# Designing a nanobody against a DivIVA domain-containing protein

The target is a DivIVA domain-containing protein from Acidothermus.

Target sequence: MHDRWQAALEAFGYALLDVENRFEQDPSNVGSFDFSFPDDLGPLPPDLAEIAERLQLRAVELQQRLRAAENAVRERRAAVRAESESLRAEREALLRARRARGAERPMPRYIDTRG

Starting nanobody, numbered sequentially along the chain: QVQLVESGGGSVQAGGSLRLSCAASGNIPNIGYYGWFRQAPGKEREGVAALAVVIDYAYYADSVKGRFTVSLDNAKNTVYLQMNSLKPEDTALYYCAAILRGRGGDYFSPADYQYWGQGTQVTVSA

Modelled complex:
Amino acid sequence: MHDRWQAALEAFGYALLDVENRFEQDPSNVGSFDFSFPDDLGPLPPDLAEIAERLQLRAVELQQRLRAAENAVRERRAAVRAESESLRAEREALLRARRARGAERPMPRYIDTRG
Amino acid sequence: QVQLVESGGGSVQAGGSLRLSCAASGNIPNIGYYGWFRQAPGKEREGVAALAVVIDYAYYADSVKGRFTVSLDNAKNTVYLQMNSLKPEDTALYYCAAILRGRGGDYFSPADYQYWGQGTQVTVSA
Repeated sequence: MHDRWQAALEAFGYALLDVENRFEQDPSNVGSFDFSFPDDLGPLPPDLAEIAERLQLRAVELQQRLRAAENAVRERRAAVRAESESLRAEREALLRARRARGAERPMPRYIDTRG
Repeated sequence: QVQLVESGGGSVQAGGSLRLSCAASGNIPNIGYYGWFRQAPGKEREGVAALAVVIDYAYYADSVKGRFTVSLDNAKNTVYLQMNSLKPEDTALYYCAAILRGRGGDYFSPADYQYWGQGTQVTVSA
């Protein structure tokens, strides 16, 4: 059981390191960190409790940073979309006003002197 | 490929302290464990301490627990063995060793380690 717990904690540590390195290399990478321990490990051995706690705190901190980065991207996209919609609405209003002004000032007609 | 070079061995009186160093080079990112081993005259080589690198967790033989401490300086790729309250029975040739990640095995078994240093002598006089 101790060996299986040790292997699981090492796997957890490598999963954390891989995500941390990916985020450091590309901060716009807003993926999530997920890891599942086997459910048949039993109680955590006492001599591994400190490292398990340290890894868990590190994972929580990583998830918070990833979540914050994702929220910032989402908020930025929403702001850009709102600005685009506002500009489009403004452009349509200007075009509508131009068409209405043109309709109120009739264009000269060609005068056909022929018959 | 990993190269390991130990230093810091020497002679000290009982109750004294020494710090061994193991400078690592080569395929460092793939090292899973560092191990410290020792071999006293007339005895088998035995595990003294081991460090699981990714979780920064050290294991110690019962005979040295509380007196020896392993640490890793990632910037220098150097593993240390701090030996306090030394006893004459700690006299031995001390070796640094490494296992690559993903190999598994018994971290206190010399047979499971792939890379070894040359050894450094520690002599503790009464």

All structures and binding outcomes described here are computed predictions, not measurements.

## 1. Position 32

The first mutant changes the binder's Gly32 to Ser in CDR1, and is expected to make little difference. Both residues only graze the target's Tyr14, so the added hydroxyl appears to find no useful partner. The starting nanobody remains the parent sequence, the best so far.

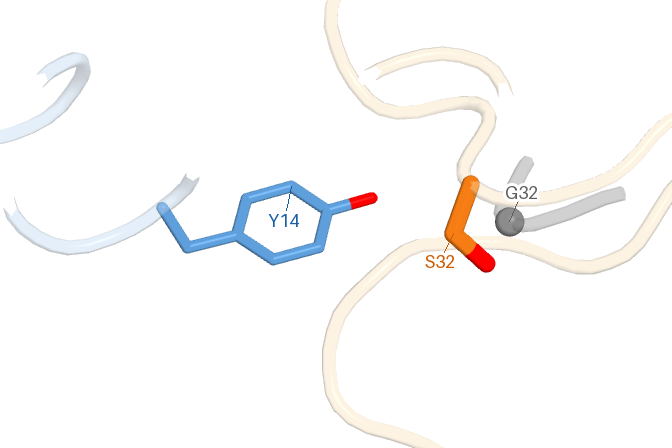
Gly32 to Ser beside target Tyr14, with the old side chain in gray, the new in orange and the target in blue. Here and below, any dashes link polar atoms that lie close in one sampled model; the discussion ignores those that don't recur across predictions.

## 2. Positions 33, 57 and 107

Tyr33 to Met in CDR1, Tyr57 to Val in CDR2 and Tyr107 to Asn in CDR3 are together expected to hurt greatly. In the parent sequence, Tyr33 hydrogen-bonds to target Glu10 and Tyr57 rests against target Leu48 and Ile51, while Tyr107 has no stable contact. The mutant cannot be placed reliably, perhaps because it gives up both a polar anchor and a broad hydrophobic contact. It is discarded.

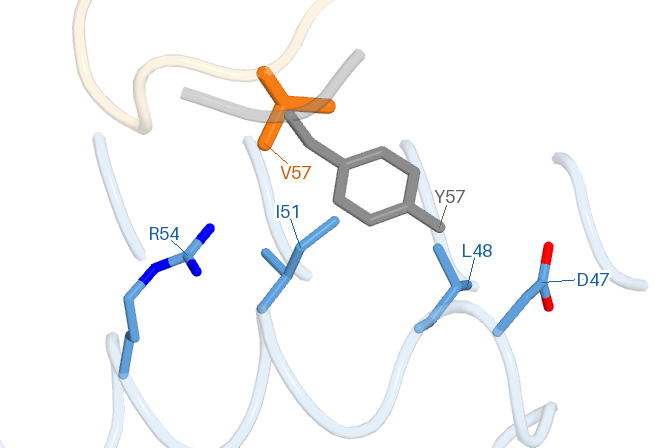
Tyr57 to Val near target Asp47, Leu48, Ile51 and Arg54.

## 3. Positions 54, 111 and 114

This mutant combines Val54 to Ile in CDR2 with Ala111 to Ser and Gln114 to Asp in CDR3, and it is expected to help. Val54 lies against target Gly13 and Tyr14; the longer isoleucine also reaches Glu10 and Leu17. Fuller coverage of this helix is a plausible cause, though the CDR3 mutations could contribute without touching it. All three enter the parent sequence.

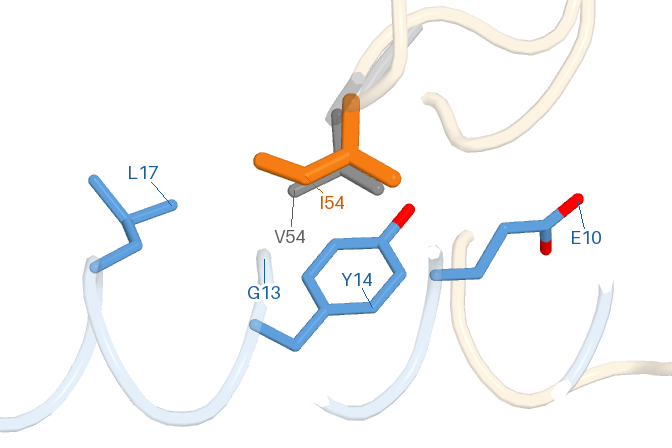
Val54 to Ile with target Glu10, Gly13, Tyr14 and Leu17.

## 4. Positions 32, 54 and 114

Gly32 to Ala, with the reversions Ile54 to Val and Asp114 to Gln, leaves expected binding about the same. Ala32 only brushes target Tyr14. Val54 loses target Leu17 but retains Glu10, Gly13 and Tyr14, which cautions against crediting isoleucine alone for the previous gain. The parent sequence is unchanged.

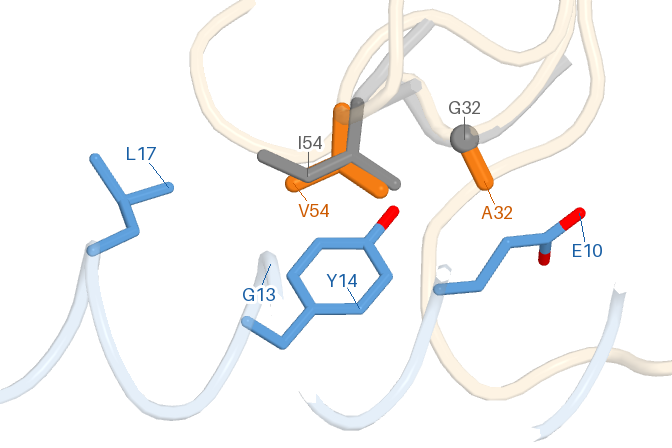
Ile54 to Val and Gly32 to Ala with target Glu10, Gly13, Tyr14 and Leu17.

## 5. Positions 32, 54 and 101

Changing Gly32 to Phe, Ile54 to Asn and, in CDR3, Arg101 to Tyr is expected to hurt severely. No dependable binding arrangement emerges. Tyrosine cannot reproduce the salt bridge from Arg101 to target Asp18, asparagine is a polar replacement in a largely hydrophobic contact, and phenylalanine may crowd target Tyr14. Any of these could be responsible, and none is kept.

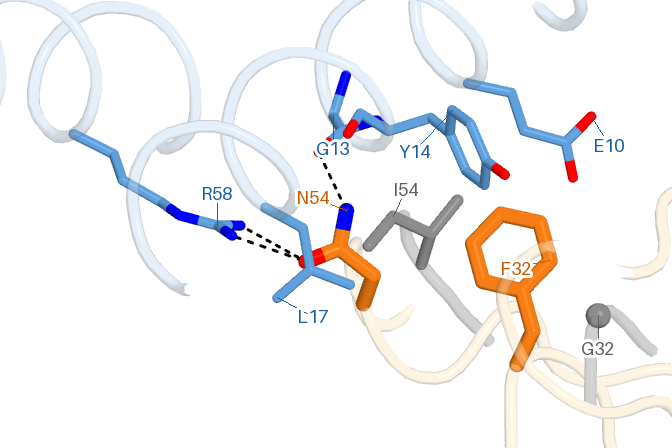
Ile54 to Asn and Gly32 to Phe near target Glu10, Gly13, Tyr14 and Leu17.

## 6. Positions 102, 104, 107 and 112

Gly102 to Asn, Gly104 to Ser, Tyr107 to Lys and Asp112 to Ser, all in CDR3, are expected to help as a group. None of the new residues engages the target steadily. Tyr107's faint contact with target Gln6 disappears, as does Tyr57's packing against target Asp47, so the contacts do not explain the gain. All four mutations are carried forward.

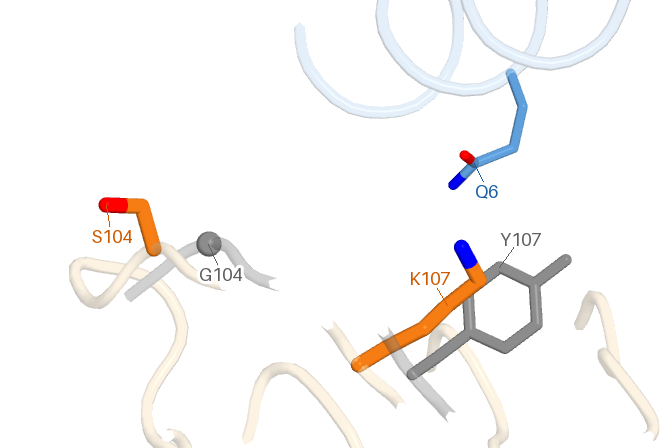
Tyr107 to Lys and Gly104 to Ser, shown with target Gln6.

## 7. Position 100

Leu100 to Asn in CDR3 is expected to be roughly neutral. Neither side chain has a lasting contact with the target. Elsewhere, the binder's Tyr59 gains a hydrogen bond to target Glu10, a reminder that an extra bond need not improve a design. The parent sequence retains leucine.

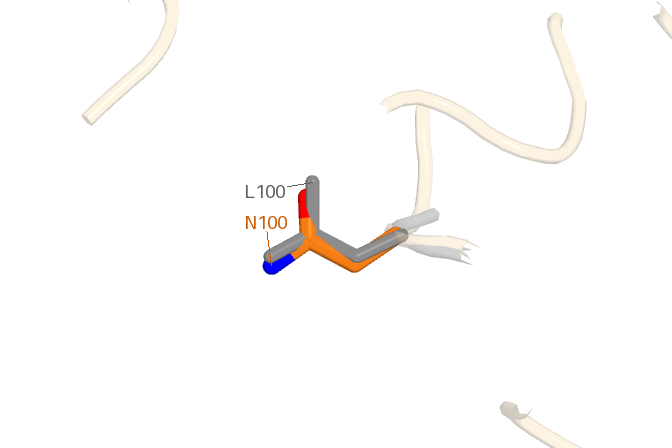
Leu100 to Asn, with no target residue close enough to draw.

## 8. Positions 32, 57 and 101

The mutant carrying Gly32 to Ala, Tyr57 to Phe and Arg101 to Ser is expected to hurt binding. Phenylalanine lacks the hydroxyl of Tyr57, and the hydrogen bonds to target His2 and Asp47 vanish. The binder shifts, with this ring leaving target Leu48 and Ile51 for Gln6. Ser101 loses both target Tyr14 and Asp18. Ala32 and Tyr33 now press against target Tyr14, apparently without compensating, and the mutant is dropped.

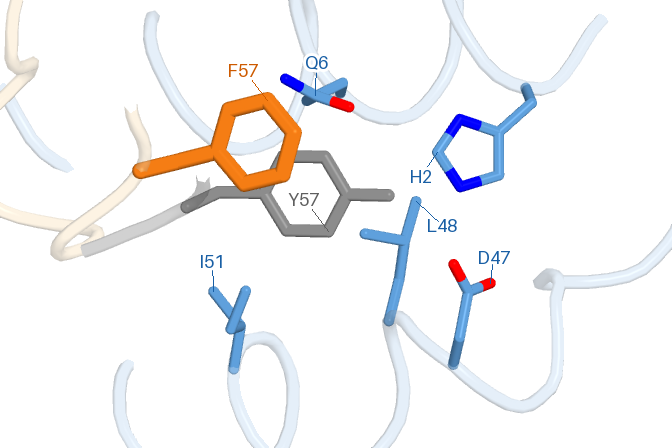
Tyr57 to Phe among target His2, Gln6, Asp47, Leu48 and Ile51.

## 9. Position 101

On its own, Arg101 to Val is expected to hurt. Valine still lies against target Tyr14 but cannot form the salt bridge to target Asp18, and the binder's Tyr33 also stops packing against target Glu10. Hydrophobic contact alone seems insufficient here: arginine supplies a long aliphatic stem and a charged tip. Arg101 stays.

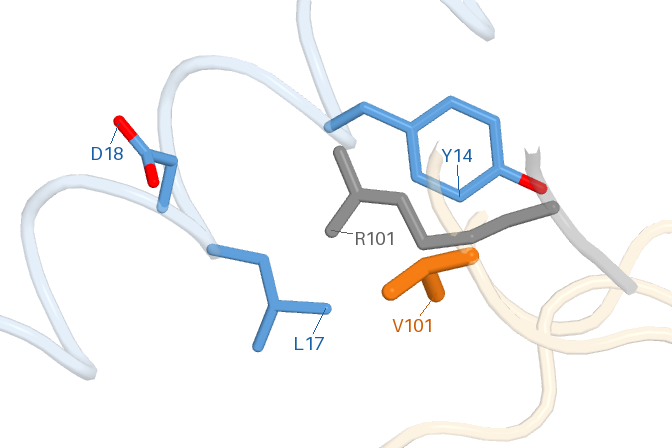
Arg101 to Val beside target Tyr14, Leu17 and Asp18.

## 10. Position 52

Ala52 to Leu in CDR2 is expected to hurt badly. Alanine only skims target Glu10, yet with leucine the binder has no reliable placement. The likely reason is that the larger side chain does not fit, so even a faint contact can mark a tight space. The parent sequence keeps alanine.

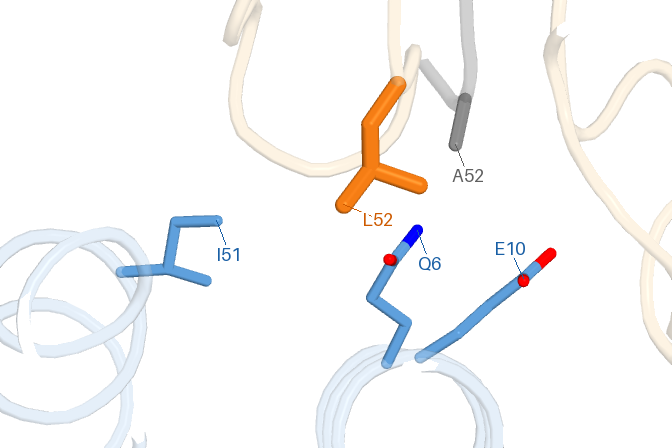
Ala52 to Leu near target Gln6, Glu10 and Ile51.

## 11. Position 33

Mutating Tyr33 to Arg is expected to hurt. Tyrosine hydrogen-bonds to target Gln6 and Glu10 and also rests against Glu10. Arginine trades these for a salt bridge with that glutamate, while the binder's Ala52 and Tyr59 gain contacts there too. Complementary charge apparently cannot replace the fit of the ring and hydroxyl, and Tyr33 is retained.

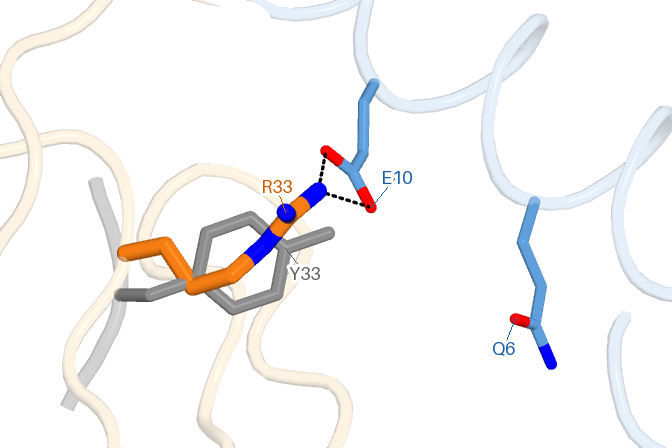
Tyr33 to Arg with target Gln6 and Glu10.

## 12. Position 108

Phe108 to Leu in CDR3 is expected to help. Neither residue touches the target consistently, so the contacts offer no explanation. An effect on the loop's own shape is possible but speculative. Leu108 joins the parent sequence.

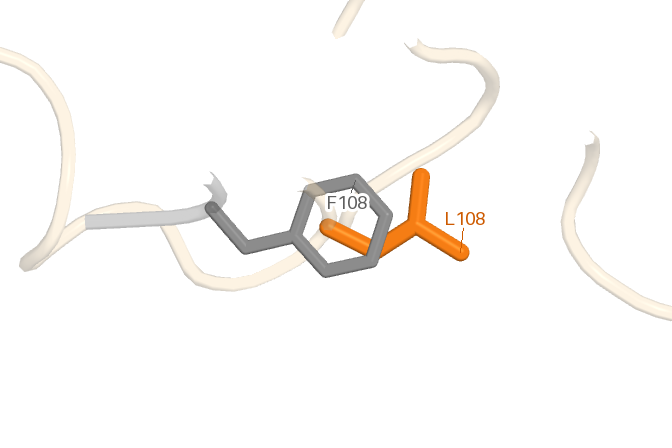
Phe108 to Leu, with no target residue near enough to show.

## 13. Positions 33, 52 and 55

Together, Tyr33 to His, Ala52 to Gln and Ile55 to Ser are expected to hurt greatly. Ile55, in CDR2, normally nestles against target Leu9, Glu10 and Ile51, and serine offers little hydrophobic surface in its place. Histidine shortens the reach of position 33, and glutamine may crowd position 52 as leucine seemed to. The mutant yields no trustworthy complex and is set aside, with the causes unresolved.

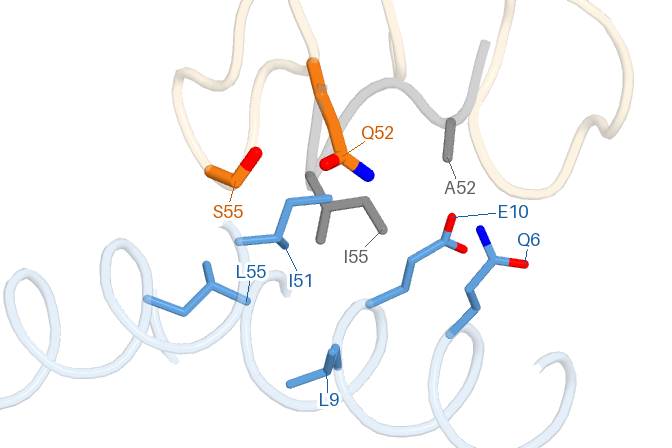
Ile55 to Ser and Ala52 to Gln near target Gln6, Leu9, Glu10 and Ile51.

## 14. Positions 32, 33, 57 and 59

Here Gly32 to Ser, Tyr33 to Ile, Tyr57 to Trp and Tyr59 to Pro form a set that is expected to hurt severely. Ile33 loses the hydrogen bonds to target Gln6 and Glu10. Trp57 preserves the packing of tyrosine but not its hydrogen bond to target Asp47, and Pro59 may distort CDR2. Closer contact between Ser32 and target Tyr14 does not appear to offset these changes. The parent sequence stands.

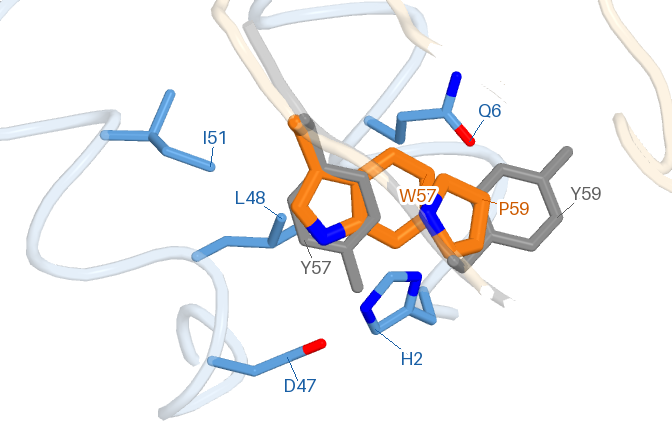
Tyr57 to Trp and Tyr59 to Pro with target His2, Gln6, Asp47, Leu48 and Ile51.

## 15. Positions 52, 54 and 57

Within CDR2, combining Ala52 to Lys, Ile54 to Ser and Tyr57 to Ile is expected to hurt badly. The binder's position becomes uncertain. Lysine probably overfills a small space, serine offers less surface to target Tyr14 and Leu17, and isoleucine lacks tyrosine's ring and hydroxyl. Their effects cannot be separated, and none is carried forward.

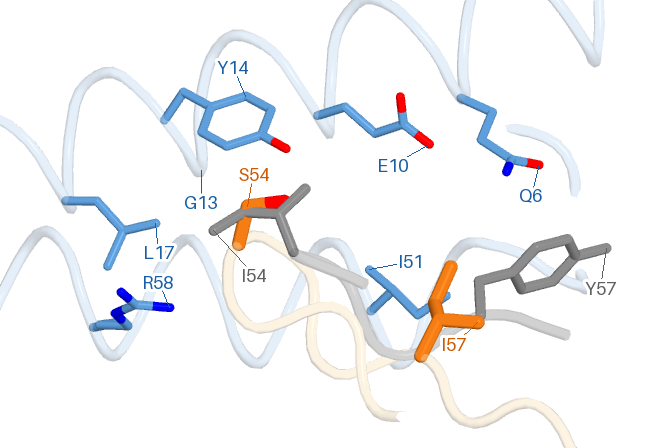
Ile54 to Ser and Tyr57 to Ile near target Gln6, Glu10, Tyr14, Leu17 and Ile51.

## 16. Positions 31, 59 and 100

Ile31 to Thr in CDR1, Tyr59 to His in CDR2 and Leu100 to Asn in CDR3 are jointly expected to help. Thr31 grazes target Tyr14 as isoleucine did, while His59 and Asn100 make no stable contact. The binder's Tyr57 regains its packing against target Asp47, which may reflect a useful indirect adjustment. No single mutation can take the credit, and all three enter the parent sequence.

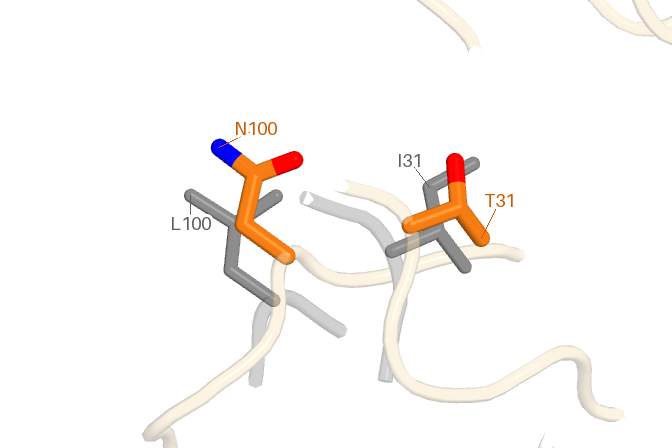
Ile31 to Thr and Leu100 to Asn, with no target residue close enough to draw.

## 17. Position 55

Ile55 to Gly is expected to hurt greatly. Isoleucine contacts target Leu9, Glu10 and Ile51, and makes a backbone hydrogen bond to target Arg54. With glycine, no reliable complex is predicted, probably because the side chain spanning two helices is gone and the loop is more flexible. Ile55 is kept.

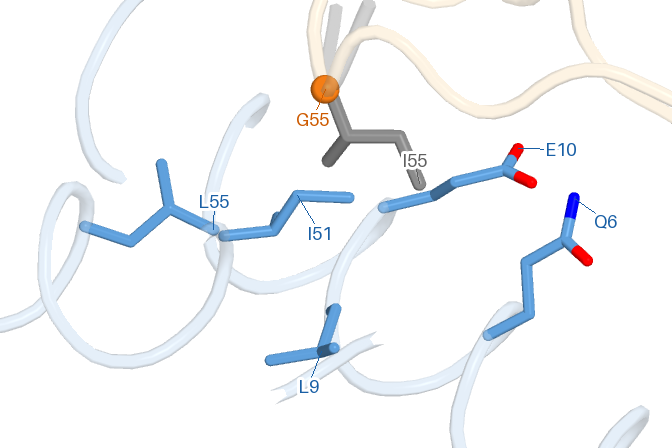
Ile55 to Gly, overlaid on the parent sequence's pose, with target Gln6, Leu9, Glu10, Ile51 and Leu55.

## The resulting design

Mutant 16 is the best overall, and is predicted to bind far better than the starting nanobody. It accumulates the mutations of mutants 3, 6, 12 and 16.

Final sequence: QVQLVESGGGSVQAGGSLRLSCAASGNIPNTGYYGWFRQAPGKEREGVAALAVIIDYAHYADSVKGRFTVSLDNAKNTVYLQMNSLKPEDTALYYCAAINRNRSGDKLSPSSYDYWGQGTQVTVSA

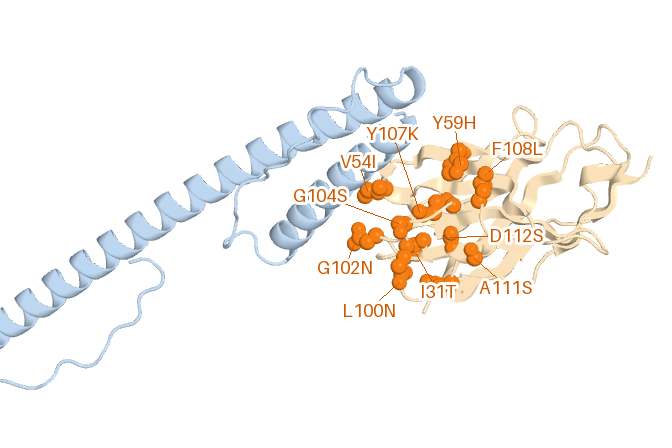
The final complex, with the target in pale blue, the binder in pale orange and side chains that differ from the start as orange spheres.

## What this target wants from a binder

The predictions favor an interface carried by binder positions 33, 54, 55, 57 and 101. Tyrosine suits 33 and 57, where it combines packing with hydrogen bonding. Tyr33 bonds to target Gln6 and Glu10, while Tyr57 bonds to target His2 and Asp47 and covers Leu48 and Ile51.

Branched hydrophobic side chains are favored at 54 and 55: isoleucine or valine at 54, over target Gly13 and Tyr14, and isoleucine at 55, between target Leu9 and Ile51. At 101, arginine lies against target Tyr14 and pairs with target Asp18.

The predictions argue against enlarging the binder's Ala52, stripping the side chain from Ile55, removing the charge of Arg101 or replacing either anchoring tyrosine, although Tyr57 is only ever changed alongside other residues. Most of the retained mutations make little or no direct contact, so the favored approach is to preserve these anchors and vary the positions around them, especially in CDR3.